Biochemist: A lone histidine sits amid a largely helical site on our target, an ANTAR domain-containing protein from Nocardioides.

The target sequence is: MSADAEPERSAREAALQDLAASAASTVPGADAVSITVRRDRSSMQTLAATAALAERADRLQYEFQEGPCYEAVTDNRFVLVNDLTAAVQYPRYAPRAVELGIGAQAAVQLLHDGENAGLNMYASTAGAFDRATVQIAELFASHAATLLGYAVQVEQLSEALQARTDIGMAVGMVMERYQLDRERAFAFLVRLSNNRNVKLRVLARQLIDGTFEGGTHDRP

The starting 87-residue minibinder is: SDLLRLLLRFIARAMKSEDPEEALEELEERAEESEEETEELEEEAEEAGDDSEDARIRIQIKRLEYKPLRLQVKIIRELIEIRRRRR

Predicted complex (target, then binder):
């Protein structure tokens, strides 16, 4: 919602796609995987999916407020349905999932920074998720939440470091171009940033890349 | 980021390769290397008297890259064991 959240959200989205892809390649029998999050009591969203099938199945569960994906993020638990044709507890969702070609489904809670997120696994084959597979999925989800936390923090710090580097380089360019000392060159960049309503990091990157469009009367 | 992809590749190797113990050994070596790199960076900053924020951020990044490698050794062992019981 604020500009301060965009770098964290972008890094998180990329990490979630990597995580979903890894789950699909690692968990036996999982033909498609998605990661969902509960935004509030009535709003849930798919943040990553390995196939359109998973995204469609997720959406049905949100619309019906019914299904393993929905339960995993609302009730904070692991949910397994190894035969959707026999899942009488999902009278609206299960027939539609079977029409999509889904025979079995598992959903595991991903807790990260207090958010209710879920890892959803879909299989075309009924019975695909045996006991060992469930253990793998649960362990994967638990560990993945921790890895995601580290990866997001690393990305955030790396971006902060790059921003500091870019600003420093832009200051050096201004010092040389206008024969200013460091303080005055920085002050010039801050004024230009304010006048253009462009964040200092973005302005610095533009100057470095040669894409800065000089305005009239941008003078020190 | 590259860290997450690296860690996820070790999980995939532990679960799919013909020699999952090799994946574990490589992860252990990687964790040791990452620890050494972190220690070297800390030492270089101390010897140079570099208390800059940039130096602190670089060290913090290295620490955050190292910690999950150590944790993952434990998890990879569990995954390999589950795989053995499944076979």

How do they meet?

Structural biologist: Mainly through the binder's first and third helices. All structures and binding changes here are computed, with nothing measured at the bench. Each step mutates the reference, meaning the best design so far, and is judged against it.

Biochemist: Does p.Arg83Met favour or disfavour binding to the target?

Structural biologist: It's predicted to disfavour binding, so the reference stands. Arg83, in the binder's third helix, has no steady target contact, while methionine lies against target Pro28 and Ile136. Binder Leu4 and Leu8 gain contacts too, but Leu8 loses target Phe140, Met15 loses target Ile136, and Lys16 loses its hydrogen bond to the target's Ser25 backbone. Those losses may outweigh the gains.

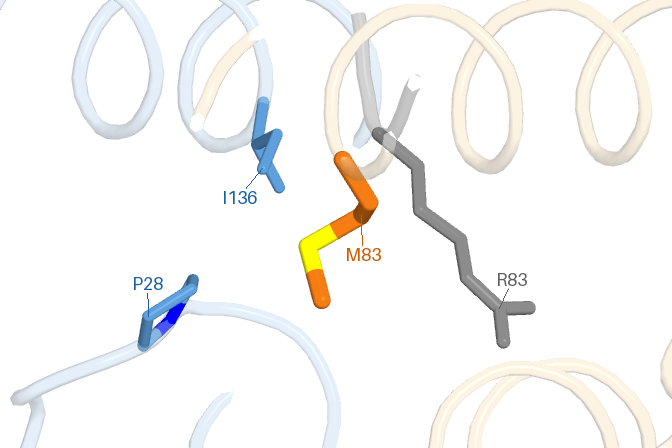
The p.Arg83Met site, with the old side chain in gray, the new one in orange, and target Pro28 and Ile136 in blue. Only one of the repeated predictions is pictured each time, with dashes for its possible hydrogen bonds; only those that persist from model to model count as bonds in the text.

Biochemist: What's the verdict on p.Met15His?

Structural biologist: Strongly unfavourable, with much weaker predicted binding. Met15, in the binder's first helix, rests against target Ile136. The histidine variant can't be placed reliably, so its contacts are unknown. Perhaps a polar ring substitutes poorly for a flexible, nonpolar chain here.

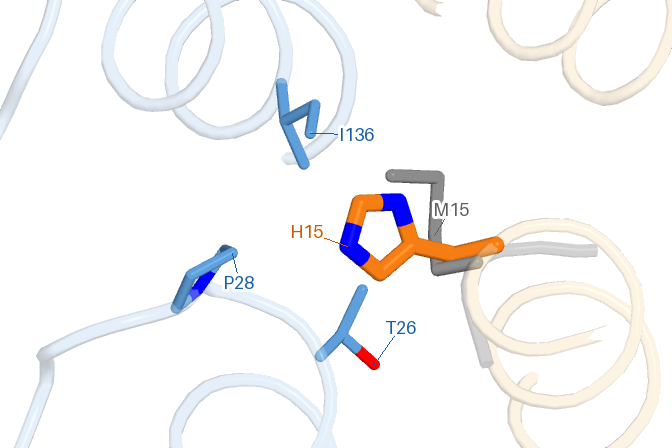
The p.Met15His site with target Thr26, Pro28 and Ile136.

Biochemist: Does the p.Leu3Ile variant bind more tightly than the reference?

Structural biologist: No, less tightly, by prediction. Leu3, early in the binder's first helix, touches target Val154, whereas isoleucine finds no stable partner. Binder Met15 and Lys16 also lose contacts, though Leu79 gains target Thr26. Branching nearer the backbone may fit this position less well.

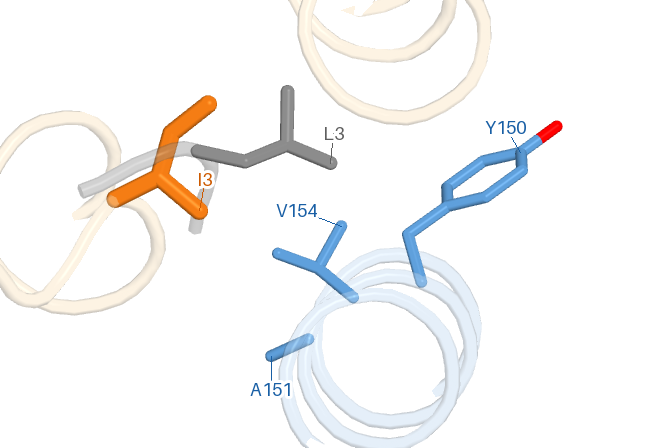
The p.Leu3Ile site with target Tyr150, Ala151 and Val154.

Biochemist: Comment on whether p.Asp54Trp favours binding.

Structural biologist: It heavily disfavours predicted binding. Asp54, in the binder's third helix, touches target Leu161 and forms a salt bridge with target Arg164. Tryptophan reaches both but can't pair with the charge, and neighbouring binder residues Glu53 and Ile57 lose contacts. The missing salt bridge is a likely cause.

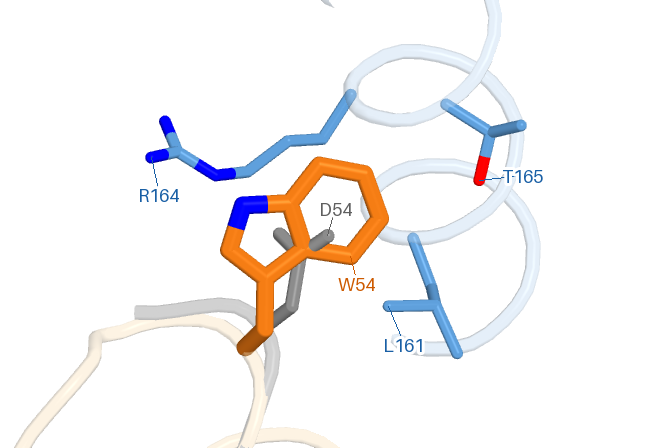
The p.Asp54Trp site with target Leu161, Arg164 and Thr165.

Biochemist: What's the verdict on p.Gln72Glu?

Structural biologist: Favourable: predicted binding improves, and this becomes the reference. Gln72, in the binder's third helix, only grazes target His143 and Leu147. Glutamate hydrogen-bonds to that histidine, plausibly because a carboxylate is a stronger acceptor than an amide. The first helix's contacts also shift, with gains at Leu4 and Arg5 and losses at Leu8 and Met15.

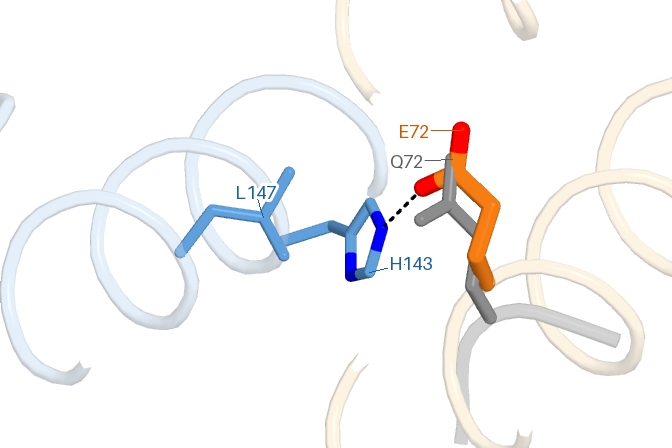
The p.Gln72Glu site with target His143 and Leu147, the old binder overlaid on the new pose.

Biochemist: Does the p.Arg58Ala variant bind more tightly than this new reference?

Structural biologist: No, about as tightly in the prediction, so arginine stays. Binder Arg58, in the third helix, leans on target Leu161, which alanine hardly reaches. That contact seems to contribute little.

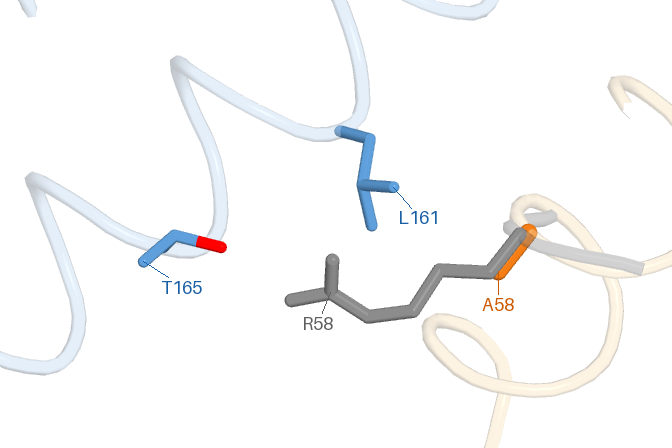
The p.Arg58Ala site with target Leu161 and Thr165.

Biochemist: Does p.Ile82Tyr favour or disfavour binding?

Structural biologist: It's predicted to disfavour binding sharply. Ile82, late in the binder's third helix, fits against target Ala132, Gln135 and Ile136. Tyrosine adds a hydrogen bond to Gln135 but loses Ala132, and contacts rearrange along the binder's first helix. The ring may be too bulky to fit without shifting the binder.

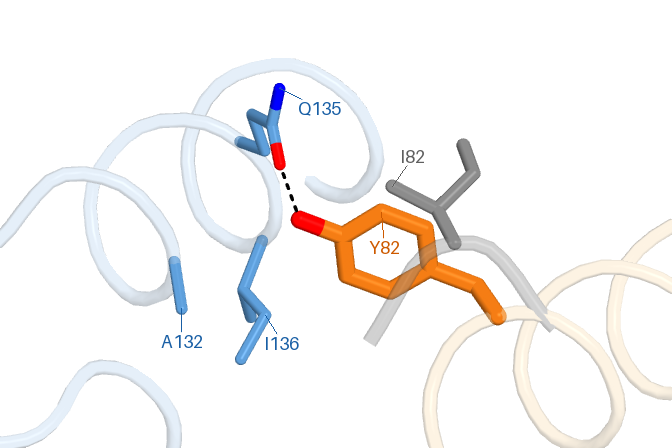
The p.Ile82Tyr site with target Ala132, Gln135 and Ile136, the old binder overlaid on the new pose.

Biochemist: Your verdict on p.Arg5Phe?

Structural biologist: Unfavourable, with far weaker computed binding. Arg5, in the binder's first helix, lies along target Ala14 and Ala15 and forms a salt bridge with target Asp18. Phenylalanine merely touches Asp18. An uncharged ring is probably a poor partner for that carboxylate.

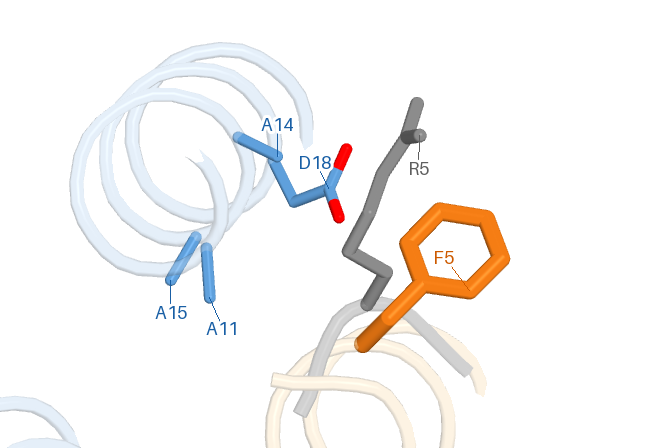
The p.Arg5Phe site with target Ala11, Ala14, Ala15 and Asp18.

Biochemist: Does the p.Leu79Met variant bind more tightly than the reference?

Structural biologist: Yes, it's predicted to, and the mutation is carried forward. Leu79, in the binder's third helix, contacts target Thr26, Ile136 and Leu139. Methionine keeps those and adds target Phe140, although binder Ile75 loses Leu139. The longer, unbranched chain seems to reach further into this hydrophobic patch.

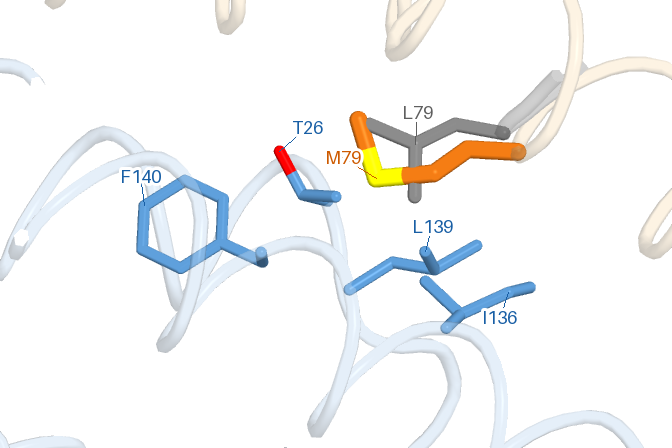
The p.Leu79Met site with target Thr26, Ile136, Leu139 and Phe140.

Biochemist: Comment on how p.Pro68Gly affects binding.

Structural biologist: It disfavours modelled binding. Pro68, midway along the binder's third helix, sits against target Tyr150, while glycine only brushes Tyr150 and nearby Leu147. Binder Lys67 picks up that tyrosine, but among other shifts, binder Leu4 loses target Leu147 and Leu148. Glycine probably offers too little surface and too much flexibility.

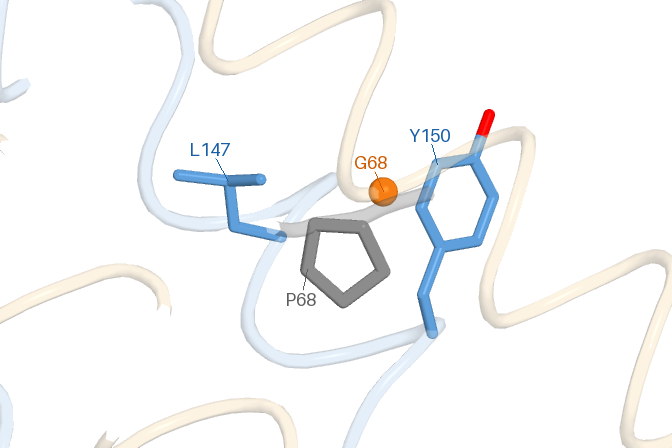
The p.Pro68Gly site with target Leu147 and Tyr150.

Biochemist: What's the verdict on p.Arg83Met in the current reference?

Structural biologist: Neutral. Predicted binding is essentially unchanged, so it isn't kept. Arginine now skims target Ile136, and methionine again settles against target Pro28 and Ile136. Binder Met15 and Met79 lose target Thr26, possibly cancelling the gain. This mutation hurts the starting design, so its effect appears to depend on the surrounding sequence.

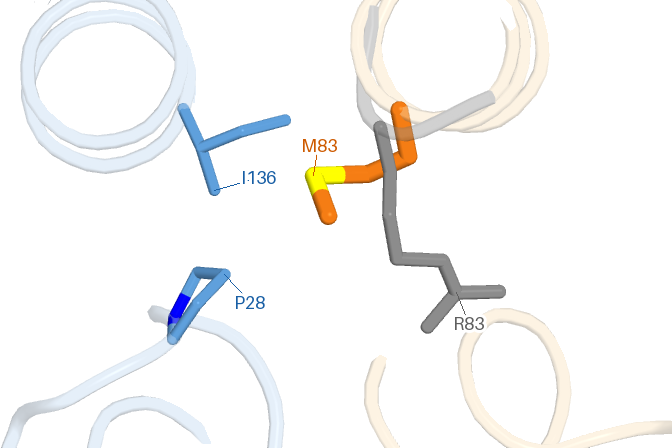
The p.Arg83Met site with target Pro28 and Ile136.

Biochemist: And does p.Arg58Ala make this reference bind more tightly?

Structural biologist: No, predicted binding is again about as tight, and the reference holds. Trimming the arginine removes most of its contact with target Leu161, with no other contact changing.

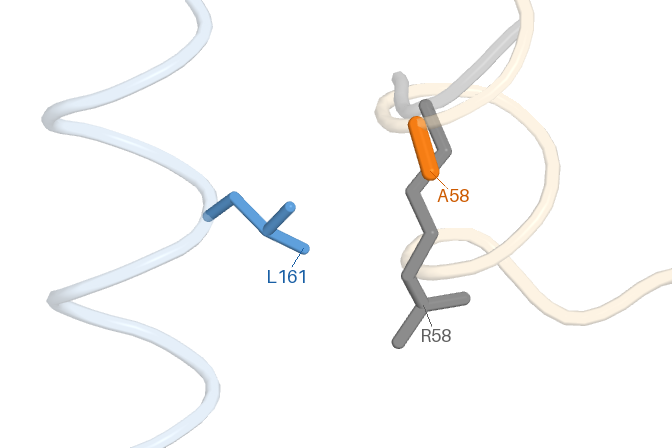
The p.Arg58Ala site with target Leu161.

Biochemist: Does p.Leu64Tyr favour or disfavour binding?

Structural biologist: It does neither in the prediction, so leucine remains. At this third-helix position, both side chains meet target Tyr150 and Gln153, and tyrosine trades target Val154 for Leu157. That looks like an even exchange of nonpolar contacts.

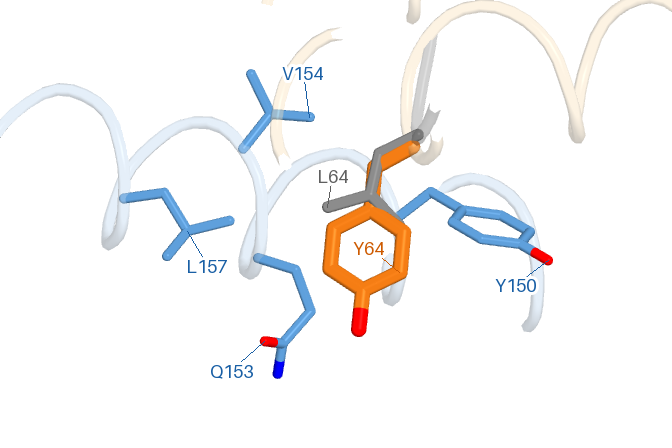
The p.Leu64Tyr site with target Tyr150, Gln153, Val154 and Leu157.

Biochemist: What's the verdict on p.Glu78Met?

Structural biologist: Neutral, with similar expected binding and no change of reference. Glu78, in the binder's third helix, scarcely reaches target Leu139. Methionine makes fuller contact, and the contacts don't explain why that brings no benefit.

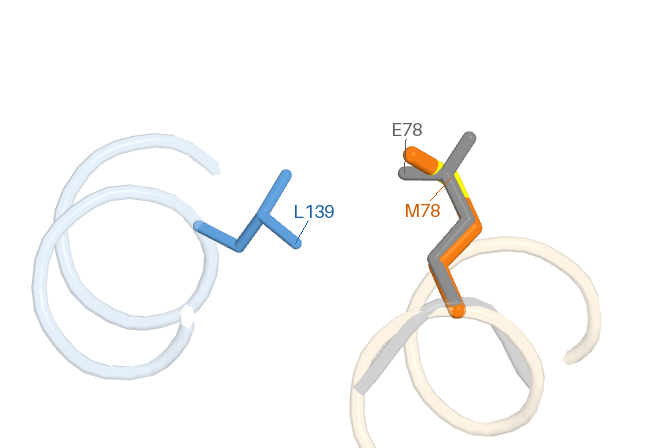
The p.Glu78Met site with target Leu139.

Biochemist: Does the p.Ile82Leu variant bind more tightly than the reference?

Structural biologist: No, about as tightly, as modelled, so isoleucine stays. Leucine keeps target Gln135 and Ile136 but loses Ala132, while binder Ile75 regains target Leu139 and binder Arg86 hydrogen-bonds to target Thr133. Tyrosine loses Ala132 too, so its penalty more likely reflects bulk than that particular contact.

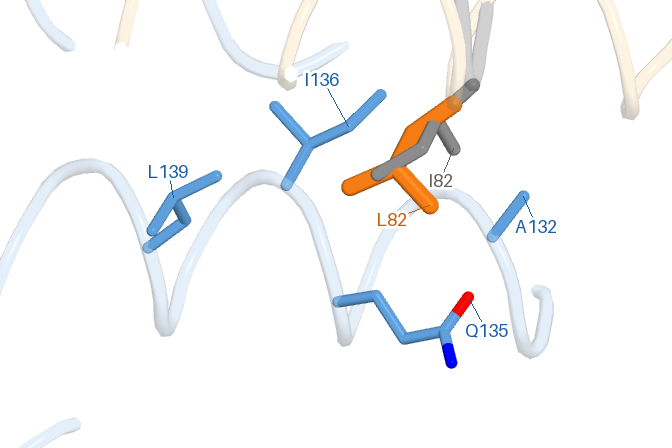
The p.Ile82Leu site with target Ala132, Gln135, Ile136 and Leu139.

Biochemist: Comment on whether p.Arg86Gln favours or disfavours binding.

Structural biologist: It's predicted to do neither, and isn't adopted. Arg86, in the binder's terminal loop, forms a salt bridge with target Asp130 and touches target Ala132. Glutamine keeps Ala132 and hydrogen-bonds to the aspartate, which apparently serves about as well.

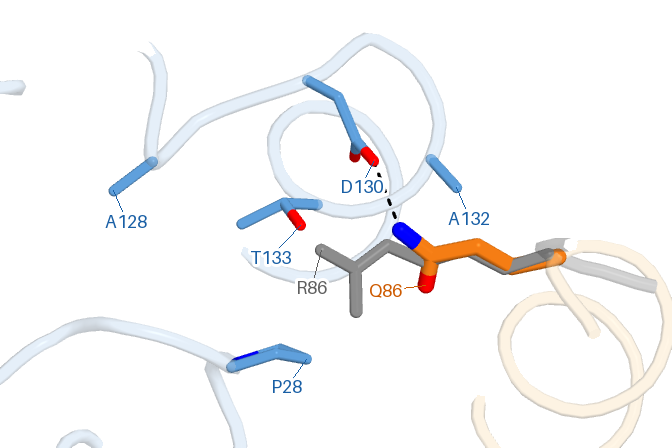
The p.Arg86Gln site with target Pro28, Ala128, Asp130, Ala132 and Thr133.

Biochemist: Your verdict on p.Glu78Lys?

Structural biologist: Neutral. Computed binding hardly moves, so glutamate stays. Lysine lies against target Leu139, which glutamate only grazes. With acidic, basic and nonpolar side chains faring alike, this position seems peripheral.

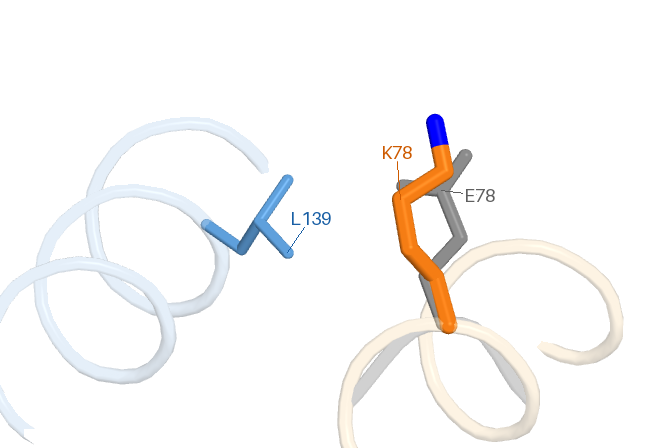
The p.Glu78Lys site with target Leu139.

Biochemist: Which design comes out best overall?

Structural biologist: The one carrying p.Gln72Glu + p.Leu79Met. It's predicted to bind far better than the start, and its interface is modelled with confidence.

Its sequence is: SDLLRLLLRFIARAMKSEDPEEALEELEERAEESEEETEELEEEAEEAGDDSEDARIRIQIKRLEYKPLRLEVKIIREMIEIRRRRR

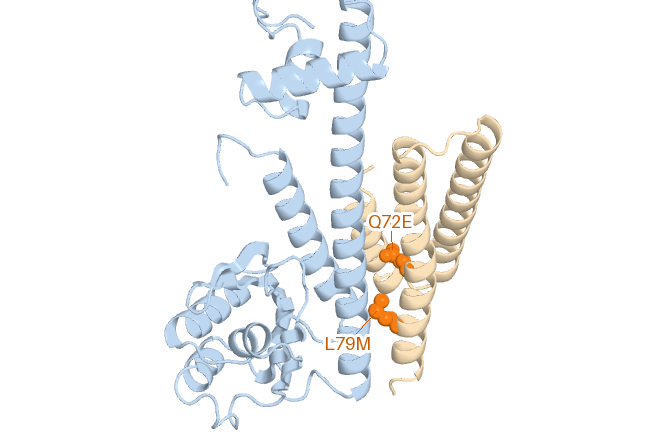
The whole final complex, with the target in pale blue, the binder in pale orange, and binder Glu72 and Met79 as orange spheres.

Biochemist: So what does this target want from a binder?

Structural biologist: The predictions favour a nonpolar face with well-placed polar partners: binder Arg5 for target Asp18, binder Asp54 for target Arg164, and binder Glu72 for target His143. Among the binder's nonpolar positions, they favour a long, flexible methionine at 79 reaching target Phe140, methionine at 15, leucine at 3, proline at 68 against target Tyr150, and isoleucine or leucine at 82.

Binder positions 58, 64, 78 and 86 tolerate the substitutions tried, while methionine at 83 is neutral at best. The predictions argue against swapping the charges at 5 or 54 for aromatic rings, and against tyrosine at 82, histidine at 15, isoleucine at 3 and glycine at 68.